# Pairing a strand and covering a helix on a Prunus FBD domain

An exposed β-strand beside a largely nonpolar helical surface sets a binder two chemical tasks: supplying aligned backbone hydrogen bonds, and burying hydrophobic side chains without stranding a charge. The target here is an FBD domain-containing protein from Prunus, possibly a single domain of it, and the binder is a 77-residue minibinder.

Target sequence: MPPPLNNVCSLDLRIGNVVDELVPAMVSLFRGMPNLCNMLINTKPPLDDPKSNTSGFNTGYWKMQNLAFINQLKDVTIKLFDGSNGVELVRYMLECAQNLEKMLIICLPQNLDDNMRRLDESKKISRATVLFHESRDFLL

Starting binder: EEELRLRDSLFVYLGKDGNVYARYRRRRVKENEGGEEEEEEEDVEYVVDAEEEEVENEEDQFILRFARLFARILLKQ

The starting binder pairs its first strand with the target through Asp8, Leu10 and Val12, while its helix rests on target residues including Leu5, Leu22 and Leu29. All structures and outcomes are computed, not measured. Each step alters the best design so far, called the reference, and is judged against it.

## Step 1. F62E/K76L

With the starting reference as the baseline, F62E/K76L sharply lowers predicted affinity. No reliable pose emerges. The binder's helical Phe62 lies against target Leu5, Leu29 and Gly32, whereas its Lys76 only grazes target Asp49. Placing a carboxylate on that nonpolar patch is the likelier cost, although the changes are not separated.

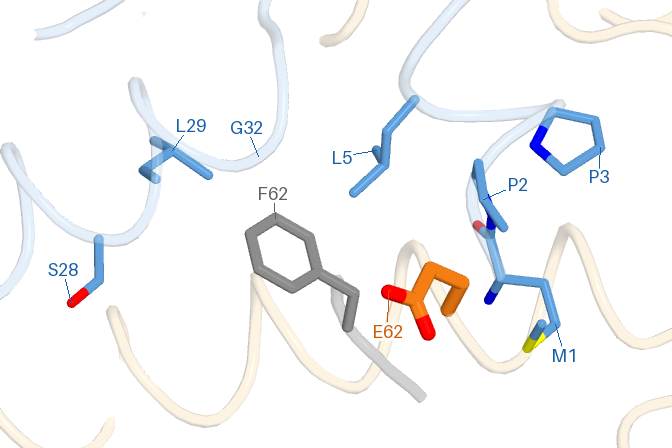
F62E near target Leu5, Leu29 and Gly32, with the old side chain gray, the new one orange and target residues blue. Dashes in these pictures mark polar contacts in a single prediction; only those that persist from model to model count as bonds in the text.

## Step 2. S9H/L10W

The S9H/L10W change badly hurts predicted binding, leaving the pose uncertain. In the reference strand, Ser9 touches target Ser10, and Leu10 hydrogen-bonds through its backbone to target Ser10 and Asp12 while contacting Leu11. Two bulky rings may prevent such close pairing.

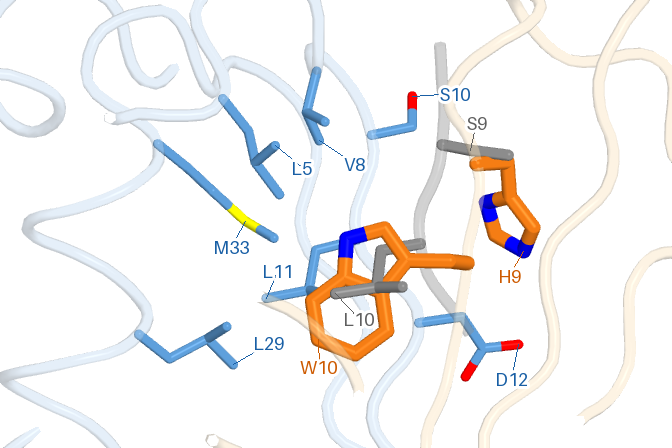
L10W and S9H beside target Ser10, Leu11 and Asp12.

## Step 3. L6H/D8S

The modelled effect of L6H/D8S on target engagement is a large reduction, with no dependable pose. Binder Leu6, in a loop, contacts target Asn7 and Asn35, and binder Asp8 forms backbone hydrogen bonds with target Asn7, Cys9 and Ser10. Serine retains those backbone groups, so altered side-chain packing or local conformation may be responsible.

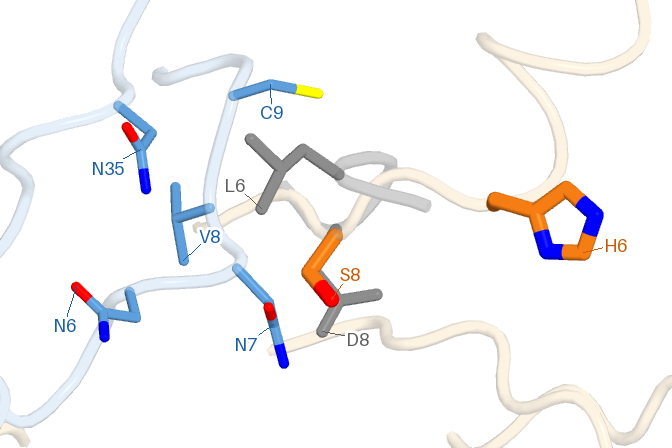
D8S and L6H near target Asn7, Val8, Cys9 and Asn35.

## Step 4. F11G/I73A

Carrying F11G/I73A, the complex appears far less stable than the reference in prediction. Its geometry is unresolved. The binder's Phe11 covers target Asp12 and Arg14, and its helical Ile73 meets target Glu21 and Leu22. Both changes remove packing surface, and glycine may also loosen the strand.

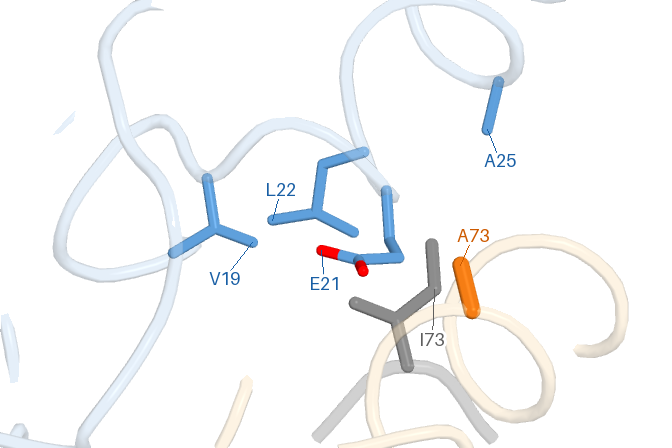
I73A near target Val19, Glu21, Leu22 and Ala25.

## Step 5. R7E/Y24F

Against the reference, R7E/Y24F greatly lowers predicted affinity, and the binder cannot be placed reliably. Its Arg7 makes a backbone hydrogen bond to target Asn7, and its Tyr24, on the second strand, touches target Val8. Neither contact obviously needs the lost charge or hydroxyl, so the result remains unexplained.

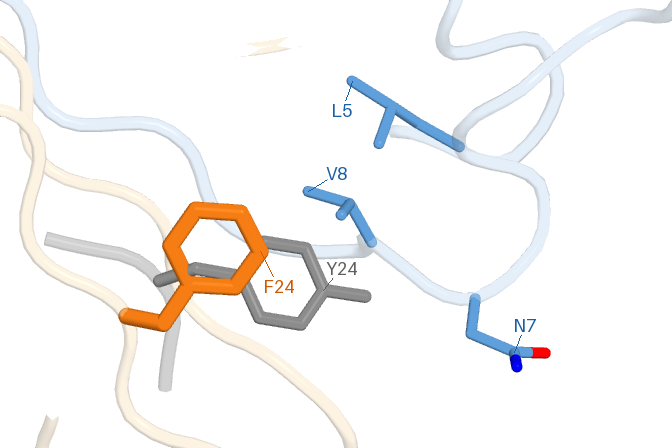
Y24F near target Leu5, Asn7 and Val8.

## Step 6. R5Q/F11K

The R5Q/F11K change helps predicted binding and becomes the reference. Binder position 5 has no persistent target contact before or after. Lys11 preserves the phenylalanine's packing against target Asp12 and Arg14, and binder Leu14 gains contact with target Pro46. Lysine may suit the acidic Asp12, but it also brings a like charge near Arg14, and neither change can be credited alone.

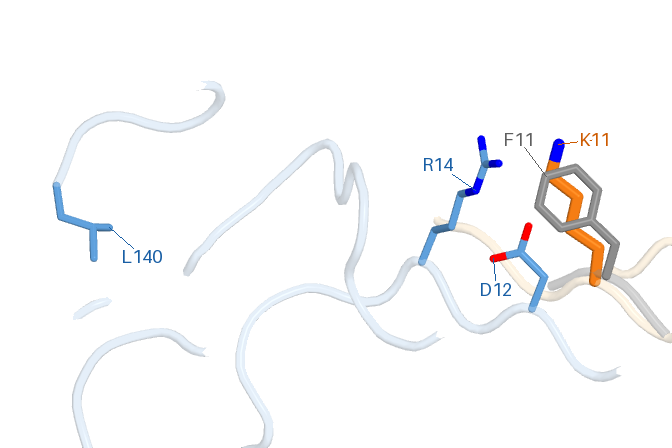
F11K beside target Asp12, Arg14 and Leu140.

## Step 7. L4F/Y13A/I63M

With L4F/Y13A/I63M, modelled engagement falls far below the new reference. No credible pose remains. Binder Leu4 has no lasting contact to lose, but Tyr13 rests on target Arg14 and Ile63 on target Leu5. Removing the strand's ring or making the helix contact more flexible could each contribute.

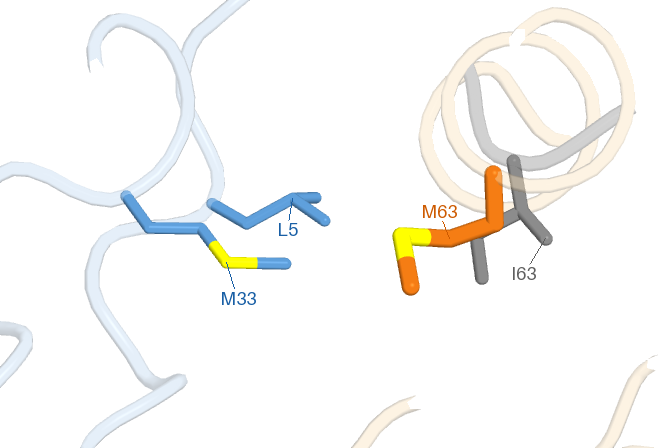
I63M near target Leu5 and Met33.

## Step 8. E59R/I63L/F70L

The predicted complex carrying E59R/I63L/F70L appears less stable than the reference. Binder positions 59 and 63 still touch target Leu5, now joined by Tyr24. However, Phe70 contacts target Ile15 and Leu22, whereas its leucine replacement barely reaches Leu22. Binder Leu14 also leaves target Pro46. The smaller side chain at position 70 plausibly underfills its hydrophobic site.

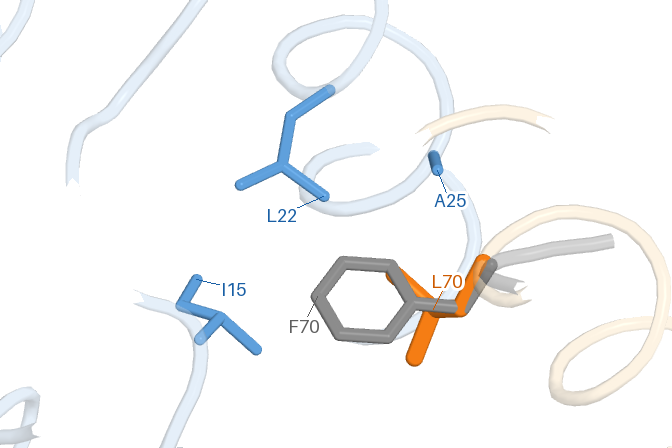
F70L near target Ile15, Leu22 and Ala25.

## Step 9. D8Y/K11A/F62D

Relative to the reference, D8Y/K11A/F62D steeply lowers predicted affinity, and no trustworthy pose results. The binder gains bulk beside target Asn7 and Val8, loses the side chain covering target Asp12 and Arg14, and offers a carboxylate to the nonpolar patch around target Leu29. Any of these could be costly.

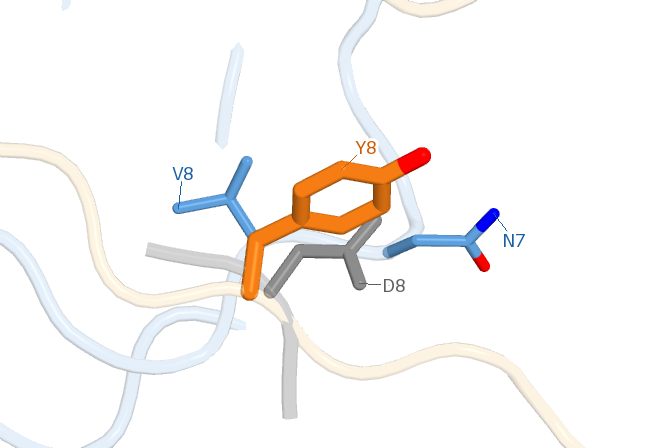
D8Y beside target Asn7 and Val8.

## Step 10. L4M/R7T

The L4M/R7T change severely hurts predicted binding. Binder position 4 still lacks a steady contact, and position 7 shifts from brushing target Asn7 and Cys9 to brushing Asn7 and Val8. Neighbouring binder Asp8 loses its backbone hydrogen bond to target Asn7 and its packing on Asn7 and Val8. This suggests that the loop helps position the start of the strand.

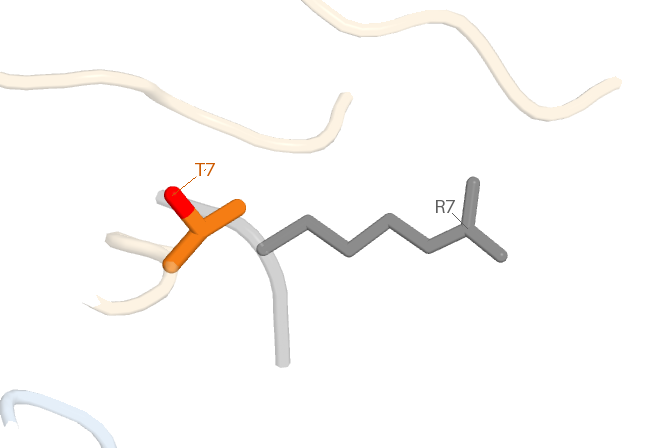
R7T with the old binder superimposed on the new pose and no target residue close enough to draw.

## Step 11. D8R/F62M

Computed target engagement is much reduced by D8R/F62M, and the pose is indeterminate. Arginine reverses the binder's charge beside target Asn7 and Val8. Methionine keeps position 62 nonpolar but lacks the flat ring that covers target Pro4, Leu5, Leu29 and Gly32. Their individual costs are unknown.

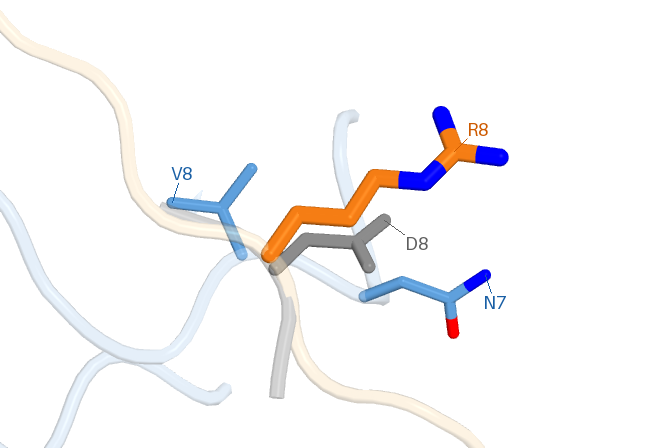
D8R beside target Asn7 and Val8.

## Step 12. F62I/F70W/I73T

Carrying F62I/F70W/I73T, the modelled complex appears far less stable than the reference. No pose is well supported. The binder's helix loses a ring over target Leu29, enlarges another against target Ile15 and Leu22, and puts a hydroxyl near Leu22. Shape probably matters here alongside hydrophobicity.

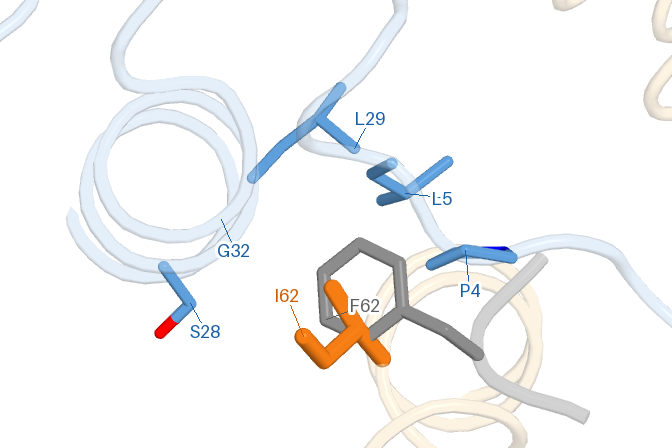
F62I near target Pro4, Leu5, Ser28, Leu29 and Gly32.

## Step 13. L6Y/V12I/L69K

With the reference as the baseline, L6Y/V12I/L69K raises predicted affinity, and all three changes are carried forward. Binder Tyr6 keeps target Asn7 but loses Asn35. Ile12 retains valine's backbone hydrogen bonds to target Asp12 and Arg14 and its contact with Leu13. Where binder Leu69 barely reaches target Ala25, lysine lies along Ala25 and Glu21, whose charge it may complement.

Binder Phe66 also gains target Ile15 and Leu22, and Ile73 gains target Pro50, although Leu14 loses target Leu47. Better seating of the helix may explain the gain, but no single change is isolated.

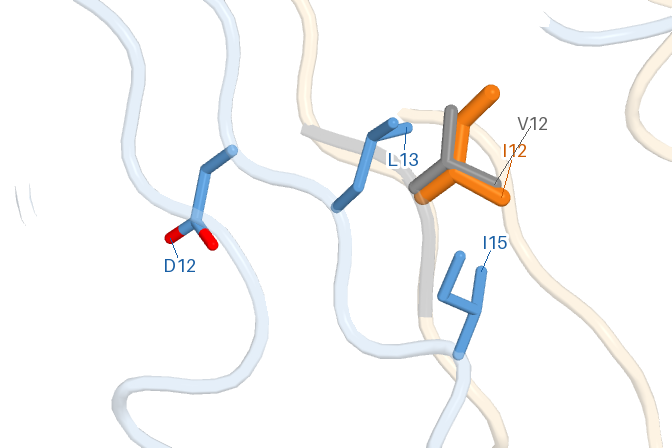
V12I beside target Asp12, Leu13 and Ile15.

## Step 14. Y13E/F62E

The Y13E/F62E change hurts predicted binding relative to the new reference. Binder Glu13 still contacts target Arg14, but Glu62 keeps only target Pro4, abandoning Leu5, Ser28, Leu29 and Gly32. The pose shifts, and binder Leu14 trades target Pro46 for hydrogen bonds to Arg14 and Lys44. These apparently cannot offset the lost nonpolar packing.

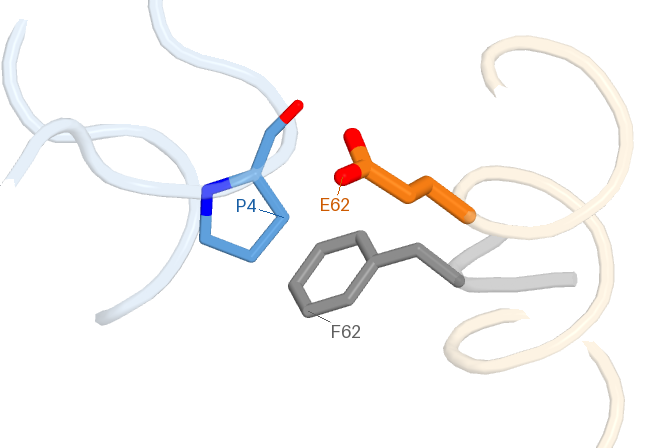
F62E near target Pro4, with the old binder superimposed on the new pose.

## Step 15. S9A/A67L

Under S9A/A67L, predicted engagement is reduced relative to the reference. Binder Ala9 holds target Ser10 more loosely than serine does, while helical Leu67 grazes target Leu5 and Leu29, which alanine does not steadily reach. The binder shifts, gaining some nonpolar contacts, but Tyr6 and Asp8 lose their packing and hydrogen bond, respectively, with target Asn7. Disturbed strand pairing may outweigh the gains.

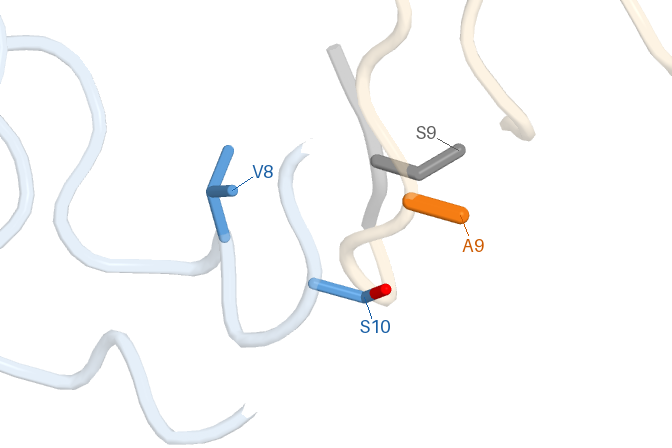
S9A beside target Val8 and Ser10.

## Step 16. L14K/R28K

With L14K/R28K, the computed complex appears less stable than the reference. Binder position 28 makes no steady contact either way. Binder Leu14 rests on target Pro46, whereas lysine merely skims target Arg14 and Lys44, both positive. Binder Ile73 and Leu74 also lose target Pro50, suggesting that leucine helps hold this target loop.

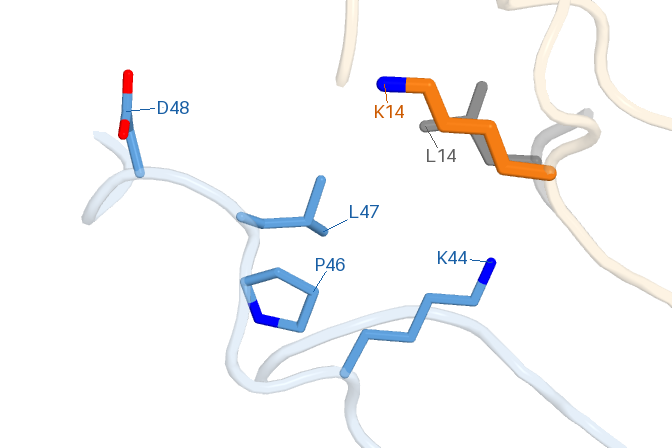
L14K near target Lys44, Pro46, Leu47 and Asp48.

## Step 17. E58I/F66W

Compared with the reference, E58I/F66W greatly lowers predicted affinity. Binder position 58 loses only a glancing contact with target Met1. Phe66, however, sits among target Leu13, Ile15, Leu22, Ala25, Met26 and Leu29. In the shifted pose, Trp66 instead lies by the target's N-terminus, Ser28 and Gly32, hydrogen-bonding to the Pro3 backbone. The indole is probably too large for the original pocket.

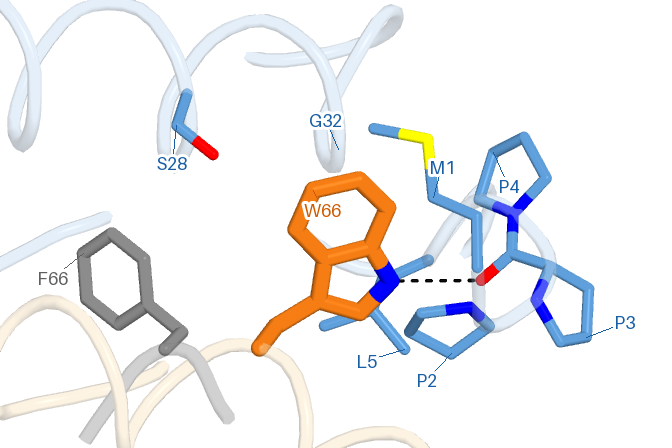
F66W near target Met1, Pro3, Leu5, Ser28 and Gly32, with the old binder superimposed on the new pose.

## Step 18. S9A/Y13E/F62E

The S9A/Y13E/F62E change badly hurts predicted binding. The pose shifts, with binder Glu13 still on target Arg14, Glu62 touching only target Pro3, and Ala9 scarcely meeting target Ser10. Binder Tyr6 and Asp8 lose the same links to target Asn7 as in step 15. Only S9A distinguishes this design from the milder loss in step 14, suggesting that serine supports the strand pairing.

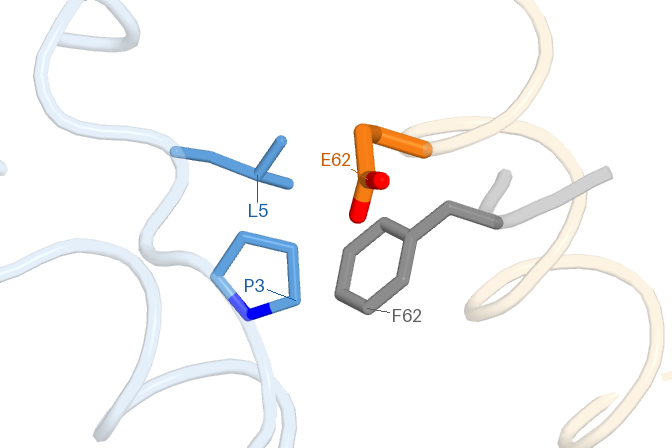
F62E near target Pro3 and Leu5, with the old binder superimposed on the new pose.

## What the target asks of a binder

The best design overall comes from step 13 and carries R5Q/L6Y/F11K/V12I/L69K. It is predicted to bind far better than the start, with a confidently modelled interface.

Final binder: EEELQYRDSLKIYLGKDGNVYARYRRRRVKENEGGEEEEEEEDVEYVVDAEEEEVENEEDQFILRFARKFARILLKQ

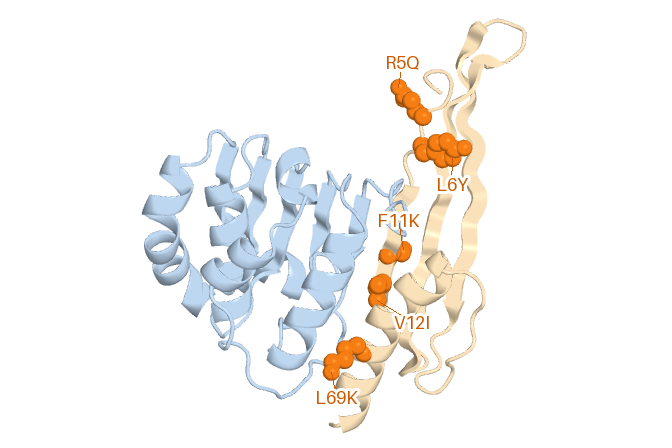
The final complex, with the target pale blue, the binder pale orange and side chains differing from the start as orange spheres.

Because changes come in groups, preferences at individual positions remain inferences. Along the binder's strand, the predictions favor backbone pairing through Asp8, Leu10 and a β-branched residue at 12, supported by Arg7 and Ser9. They also favor lysine at 11 over target Asp12, tyrosine at 13 against target Arg14, and leucine at 14 on target Pro46.

Along the binder's helix, they favor phenylalanine at 62, 66 and 70, covering the nonpolar surface from target Leu5 and Leu29 to Ile15 and Leu22, with isoleucine at 63 and 73. Positive charge suits the rim, where the final binder's Lys69 contacts target Glu21 and its Lys76 forms a salt bridge with it.

The predictions disfavor designs with an acid at binder position 62, tryptophan in place of the helix phenylalanines, smaller side chains at 70 or 73, or changes that loosen the strand's attachment at target Asn7.